User: How can an antibody grip a helical surface where exposed aromatic rings sit among glutamates, covering the rings while still satisfying the charges? The target is a DUF357 domain-containing protein.

Target: MAELKAVRDLIRAKYGGMKVLDSTLVREFLERGFEQKLLELYEEFTRGVCSLGYLAEQLGITTWEAYELLEKKGLRTSNL

Starting Fv: VH: EVQLVESGGGLVQPGGSLRLSCAASEFSVTDYYMSWVRQAPGKGLEWVSVILRYGTTLYADSVKGRFTISRDSSKNTLYLQMNSLRAEDTAVYYCARINEHNAFAYWGQGTLVTVSS VL: DIQMTQPPSPLFASVGDRVTITCRASQSVKDHLAWYQQKPGKAPKLLIYKASSLQSGVPSRFSGSGSETEFTLTISSLQPDDFATYYCQQVKGEPPTFGQGTKVEIK

Modelled complex:
């Protein structure tokens, strides 16, 4: 529940008003797909393979939005 | 109307400390990214610090380890604790509320900090 | 850090002129670009966010265009109230960085 709230809030801010997202099913696929991509990138980030800035770029969000997403999910924001 | 009012500026010696306040009205400081931006006399704008909605704080390299951004939700106030002040920290300090597109949409009037021996 | 470059100040113009101010980023910032107006002794005022979206309350003679690394603020017909300094800012990366400003002065 709280785990997906951060992703859901961000998607609403970025893509709110798109008619394709009127479908509950399509919205759920986007939210879960975004979260899966986030967690894949996060695993690379924790291994030091990528920066947080790269993670943000690959998700199409700002670096500050990436910091907030990881913090809201209880994940580290530093790989040093 | 959304309002941000800075206070706490003044004259301080190098190595000294000062705490700036930014009182907010018509919104909660925990609902938005809140930031400090400074402007040295006759110079451009320089981002200083931000506090994100869930408490992450970030700082410009020039102030890391010396400045601390914080907030008090019960007073609806943003703070900037400035320690180990240097002459190059002399500036007007603005607080700003950041919108959902990361633009600095609302600004206070600024408070002047002068660091001089 | 992403460097933001604006043309040298001042830019001289007359009331009624079409004024364009450019801003170049050292790397792509997509559309994460804002424009601010600042008058002496006053706080900056947001004009444009997301490269081309007009902030509420800003006159429609202001517009923004561009993406990635090249951005333009346009004032379609300069008014006396528009003599000021204009800053671009990227908000994609950390730290968010401002251009050095372009001062529009009366010719």
């Amino acid at each position: 529940m709280a785990e997906l709230k951060a992703v859901r809030d961000l998607i609403r801010a970025k893509y709110g008003g798109m008619k394709v997202l009127d479908s509950t099913l399509v919205r759920e696929f986007l939210e879960r797909g975004f979260e899966q991509k986030l967690l894949e990138l996060y695993e690379e980030f924790t291994r030091g393979v990528c920066s947080l800035g790269y993670l943000a770029e690959q998700l199409g969000i700002t670096t500050w939005e990436a910091y907030e997403l990881l913090e809201k999910k209880g994940l580290r924001t530093s790989n040093l | 109307e959304v309002q941000l009012v800075e206070s706490g500026g003044g004259l301080v010696q190098p190595g000294g400390s000062l705490r700036l306040s930014c009182a907010a009205s018509e919104f909660s400081v925990t609902d938005y990214y809140m930031s400090w931006v400074r402007q040295a006399p006759g110079k451009g704008l320089e981002w200083v610090s931000v506090i994100l909605r869930y408490g992450t704080t970030l700082y410009a390299d020039s102030v890391k380890g010396r400045f601390t951004i914080s907030r008090d939700s019960s007073k609806n106030t943003l703070y900037l604790q400035m320690n180990s002040l240097r002459a190059e920290d002399t500036a007007v300090y603005y607080c700003a509320r950041i919108n959902e597109h990361n633009a600095f949409a609302y600004w206070g009037q600024g408070t002047l900090v002068t660091v001089s021996s | 850090d992403i460097q933001m470059t604006q043309p040298p100040s001042p830019l001289f113009a007359s009331v009624g002129d079409r004024v364009t101010i450019t801003c170049r980023a050292s790397q792509s910032v997509k559309d994460h670009l804002a424009w601010y107006q600042q008058k002496p002794g006053k706080a900056p005022k947001l004009l444009i966010y997301k490269a081309s979206s007009l902030q509420s309350g800003v006159p429609s003679r202001f517009s923004g265009s561009g993406s990635e690394t090249e951005f333009t603020l346009t004032i379609s017909s300069l008014q006396p109230d528009d003599f000021a300094t204009y800053y671009c800012q990227q908000v994609k990366g950390e730290p968010p960085t401002f251009g050095q400003g372009t001062k529009v002065e009366i010719k």

Model: Rings generally suit nonpolar neighbours, whereas carboxylates need water or polar partners. Every structure and binding effect here is computed, not measured. Binder residues carry HC (heavy chain) or LC (light chain), and unprefixed residues are the target's. Numbering is sequential along each chain.

User: Is the HC L58→F/HC N102→D/LC P96→T variant going to bind worse?

Model: Yes, far worse, by prediction. Originally HC L58 and LC P96 lie against W64, and HC N102 hydrogen-bonds to T62. The variant has no reliable pose, so the cause is unclear, though aspartate may suit this acidic surface poorly.

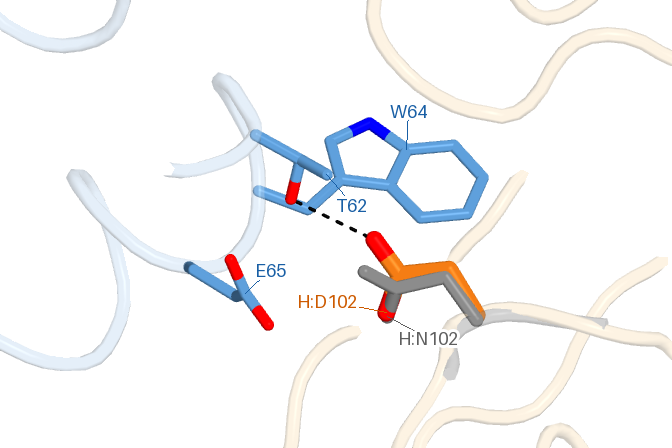
HC N102→D near T62, W64 and E65, with the old side chain gray, the new orange and target residues blue. Each close-up shows one of several predicted models, with close polar atoms joined by dashes; the text counts only contacts that most of the models share.

User: Would you expect HC L52→S to loosen the hold?

Model: Yes, the predicted hold loosens greatly. Leucine rests on W64 and E68, and with serine no convincing complex forms. A small polar group probably cannot replace that nonpolar bulk.

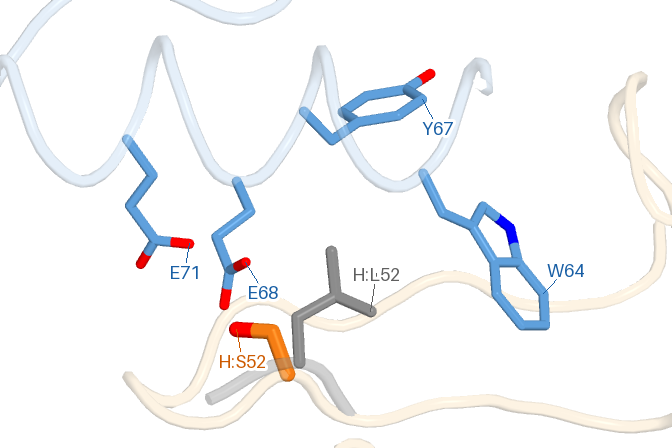
HC L52→S overlaid on the earlier pose, with W64, Y67, E68 and E71.

User: Which way does binding move with HC G55→V/HC L58→P?

Model: Sharply downward in the prediction. HC G55 grazes E71, while HC L58 covers W64 and Y67. The new contacts are uncertain, but losing glycine or adding proline could strain the backbone.

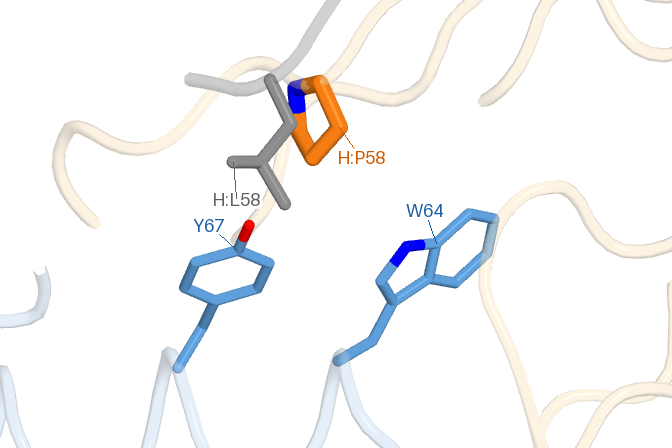
HC L58→P beside W64 and Y67.

User: Does HC Y33→Q/HC R53→N/LC V91→A help or hurt?

Model: It is predicted to hurt badly. HC Y33 hydrogen-bonds to E68, HC R53 forms a salt bridge with it, and LC V91 skims T62. No dependable pose emerges; losing both a ring and a charge around E68 may be responsible.

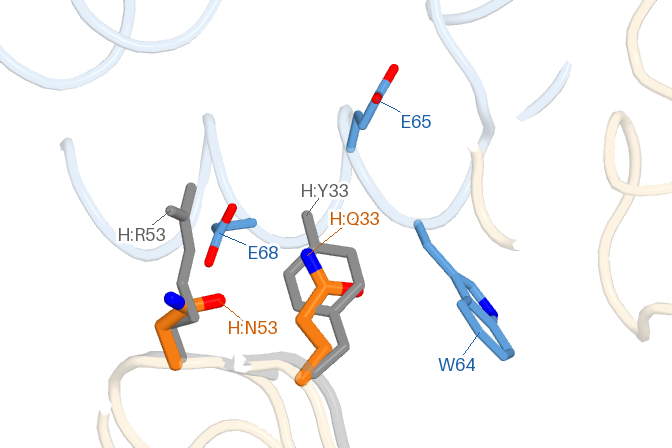
HC Y33→Q/HC R53→N overlaid on the earlier pose, with W64, E65 and E68.

User: Will HC T56→I/HC I98→V bind worse?

Model: No, modelled binding is better, and this replaces the start as the running best. HC I56 trades threonine's hydrogen bonds to E71 for packing, the shorter HC V98 eases away from W64, and LC K92 gains contact with E57. Neither substitution can be credited alone.

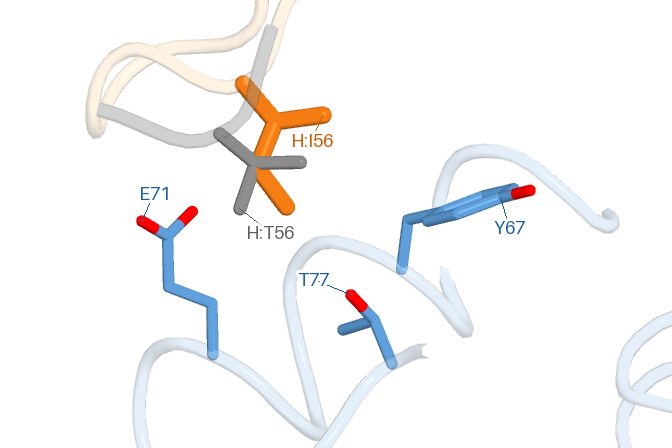
HC T56→I beside Y67, E71 and T77.

User: Should HC Y54→W/HC N102→L weaken the grip?

Model: Yes, the computed grip weakens greatly. HC Y54 lies along E68, E71 and K72, hydrogen-bonding to the last, and HC N102 bonds to T62. The variant cannot be placed confidently; losing the hydroxyl or the amide may matter.

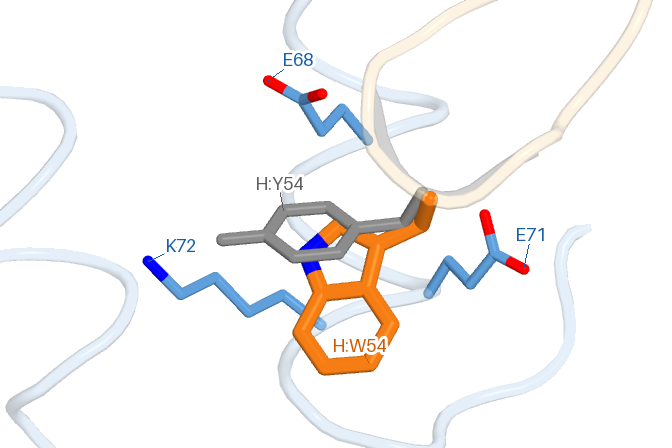
HC Y54→W overlaid on the earlier pose, with E68, E71 and K72.

User: In which direction does HC R53→Y/HC F104→W/LC K30→R shift binding?

Model: Predicted binding falls steeply. The original residues respectively pair with E68, touch W64 and bond to the E57 backbone. Without a trustworthy new pose, a lost salt bridge and crowding at W64 are only possibilities.

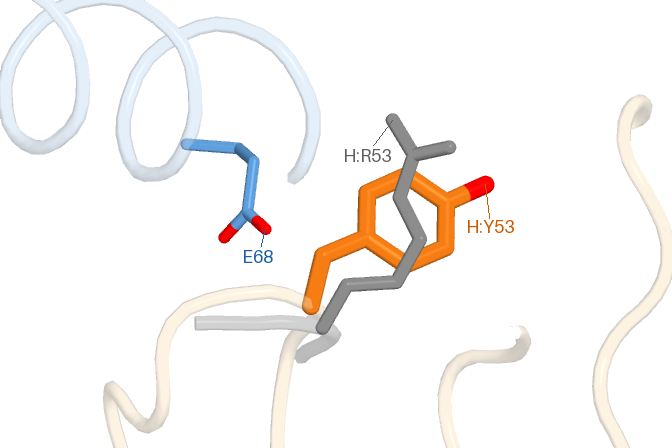
HC R53→Y beside E68.

User: Does HC Y33→W help or hurt?

Model: It helps predicted binding and joins the running best. Tryptophan keeps tyrosine's contacts with W64 and E68, including the hydrogen bond, and also reaches E65. Its broader ring plausibly covers more helix while still offering a donor. Elsewhere, HC N102 bonds to E65 and LC K30 pairs with E57, though HC L52 leaves W64.

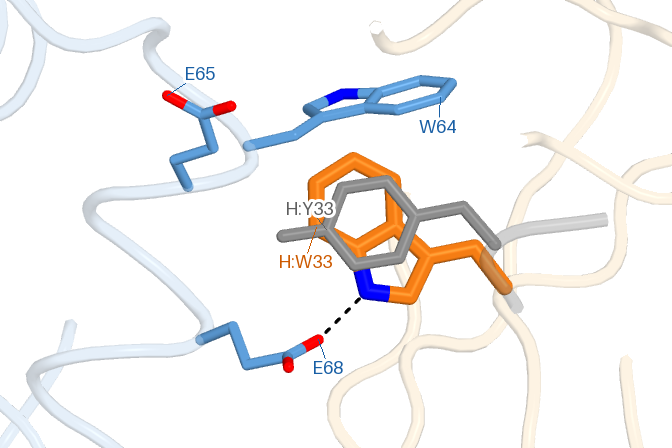
HC Y33→W beside W64, E65 and E68.

User: Is HC W33→Y/HC E100→T/LC K92→R going to bind worse?

Model: Yes, it is computed to be worse. HC T100 now touches A13 and LC R92 retains lysine's salt bridge to E57, but HC Y33 and HC N102 give up packing and hydrogen bonding to E65. Undoing the tryptophan probably contributes.

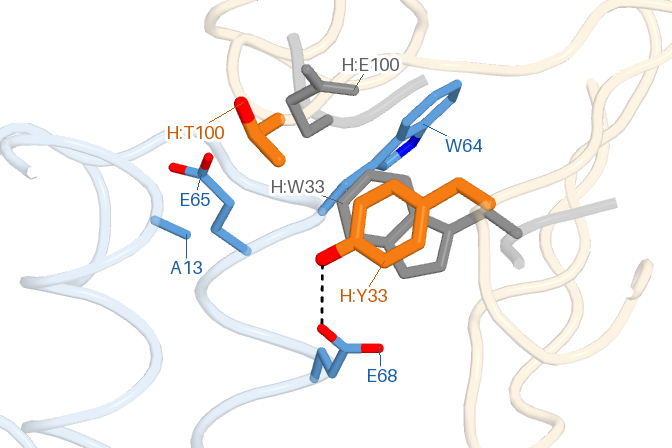
HC W33→Y/HC E100→T with A13, W64, E65 and E68.

User: Would you expect HC R53→T to loosen the hold?

Model: Yes, the modelled hold loosens. Threonine still hydrogen-bonds to E68 but lacks arginine's packing and salt bridge, suggesting that reach and charge are useful in this setting.

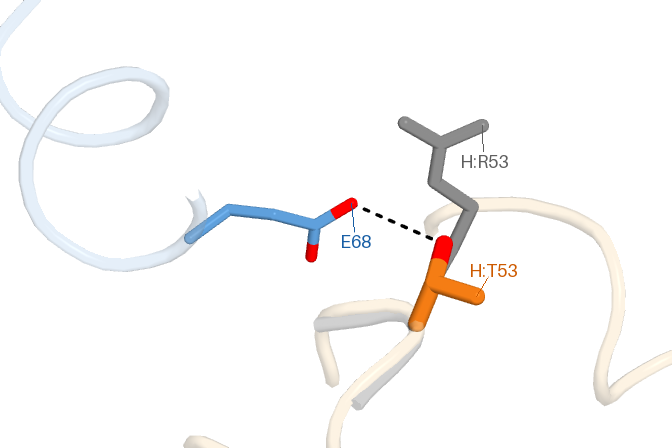
HC R53→T beside E68.

User: Which way does binding go with HC R53→T/HC I56→T/HC N102→H?

Model: Predicted binding stays about level, so the running best stands. The E68 salt bridge disappears, but HC H102 leaves T62 to bond with E68 and lie against W64 and E65, while HC T56 and the neighbouring backbone bond to E71. These gains may offset the missing arginine.

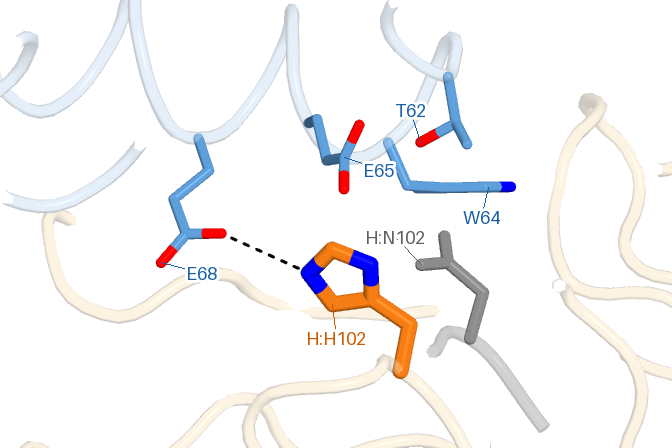
HC N102→H with T62, W64, E65 and E68.

User: Does HC I56→T/LC H32→F/LC P95→S help or hurt?

Model: It helps in the prediction, and all three enter the running best. HC T56 regains a hydrogen bond to E71. LC F32 spreads across G60, I61 and T62, where histidine meets only T62, so a nonpolar ring may suit this loop. LC S95 makes no lasting contact, but adjacent LC E94 now bonds to W64 and Y67. The individual contributions remain unresolved.

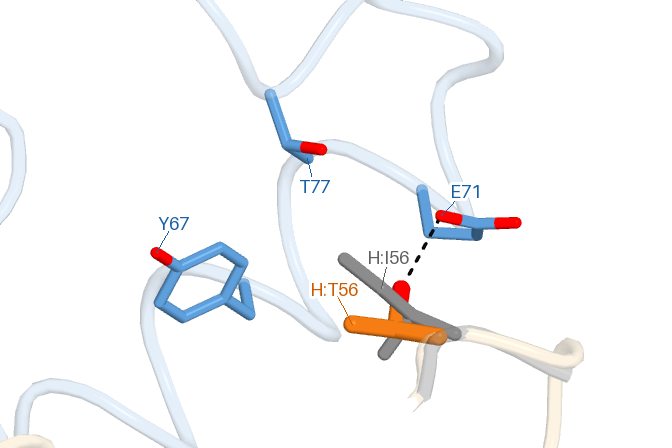
HC I56→T beside Y67, E71 and T77.

User: Will HC L52→K/LC V91→I/LC K92→R bind worse?

Model: Yes, predicted binding is far worse. Both LC positions keep their contacts, but HC K52 lies on Y67 instead of E68, and HC R53 loses its packing and backbone bond to E68. A charge beside W64 may unsettle this binder loop.

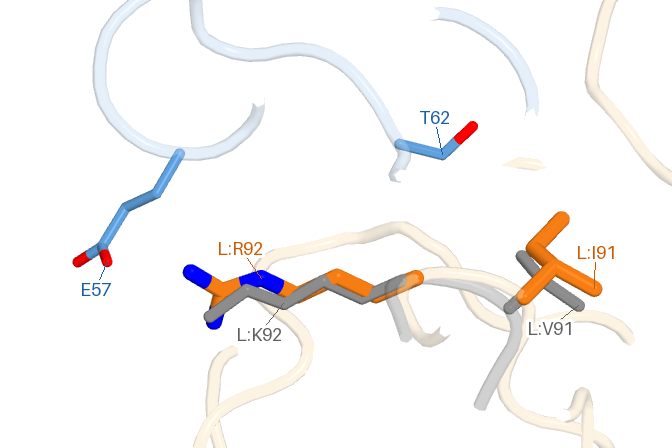
LC K92→R/LC V91→I with E57 and T62.

User: Should HC R53→K/HC Y54→W/HC L58→W slacken the grip?

Model: Yes, the expected grip is much weaker. HC K53 loses the E68 salt bridge and sits near K72, where like charges may repel. HC W54 loses contact with E71, and HC W58 with W64, so these larger rings reach fewer residues.

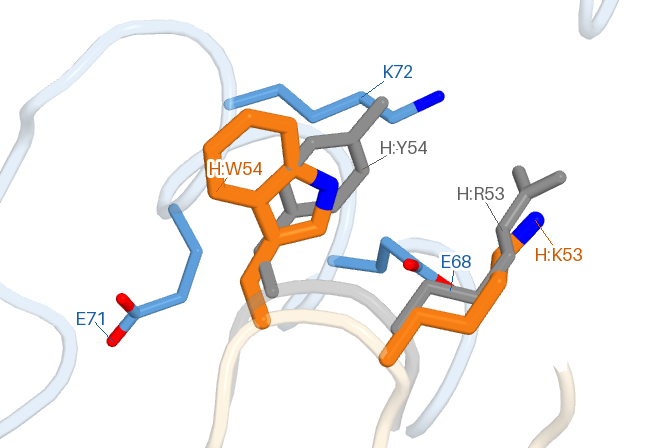
HC Y54→W/HC R53→K with E68, E71 and K72.

User: Where does HC F104→R/LC F32→I take binding?

Model: Downward: modelled binding deteriorates. Arginine hardly reaches W64, which phenylalanine rests against, and isoleucine keeps only T62 of its three loop contacts. HC N102 also loses T62. Flat rings probably fit both substituted positions better, though neither change is isolated.

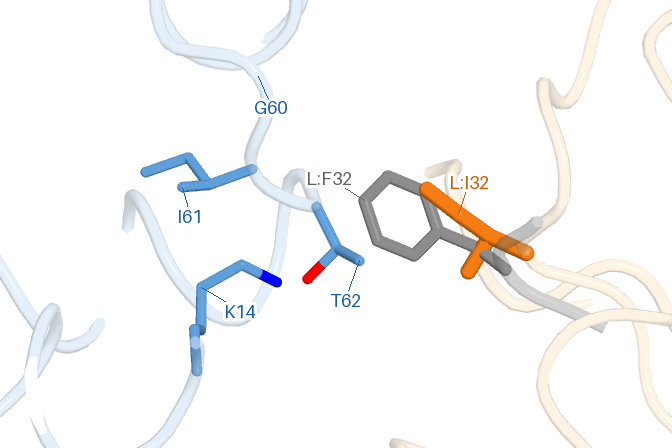
LC F32→I with K14, G60, I61 and T62.

User: Does LC G93→S help or hurt?

Model: Neither: predicted binding is about equal, so glycine stays. Both residues merely brush T63 and W64, apparently leaving the hydroxyl little to do.

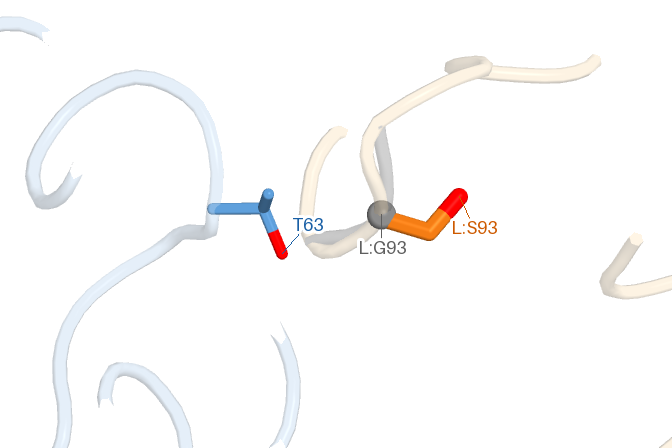
LC G93→S beside T63.

User: Which design is best overall?

Model: The one carrying HC Y33→W/HC I98→V/LC H32→F/LC P95→S, with HC T56 restored. It is predicted to bind far better than the start, with moderate confidence in its interface.

Final Fv: VH: EVQLVESGGGLVQPGGSLRLSCAASEFSVTDYWMSWVRQAPGKGLEWVSVILRYGTTLYADSVKGRFTISRDSSKNTLYLQMNSLRAEDTAVYYCARVNEHNAFAYWGQGTLVTVSS VL: DIQMTQPPSPLFASVGDRVTITCRASQSVKDFLAWYQQKPGKAPKLLIYKASSLQSGVPSRFSGSGSETEFTLTISSLQPDDFATYYCQQVKGESPTFGQGTKVEIK

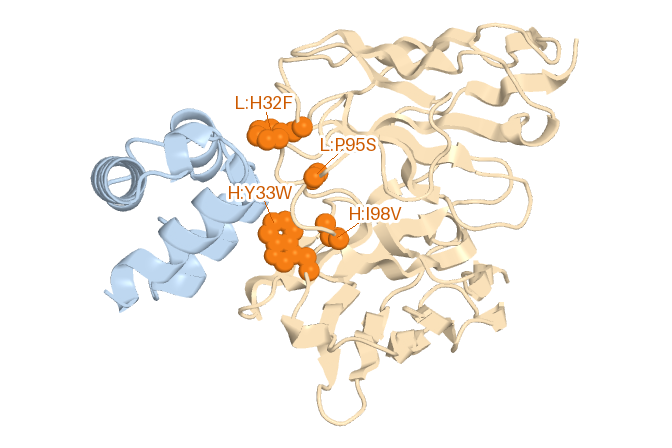
The whole final complex, with the target pale blue, the binder pale orange and side chains differing from the start as orange spheres.

User: What does this target want from a binder?

Model: The predictions favor a nonpolar cradle for W64, built from HC W33, HC W47, HC V50, HC L52, HC L58, HC V98, HC F104 and LC P96. Single substitutions support HC W33 over tyrosine, HC L52 over serine, and HC R53, which pairs with E68, over threonine.

Around that core, they favor polar partners: HC T56 for E71 (although isoleucine also appears in an improved variant), HC N102 for T62 and E65, and LC K92 for E57 and the T63 backbone. Rings cover the edges, with HC Y54 on the helix and LC F32 on the loop.

They argue against making HC L52 small and polar, or removing the E68 salt bridge without compensation. Less certainly, since those substitutions come in groups, they disfavor charges or bulkier rings at HC L52, HC L58 and HC F104, beside W64.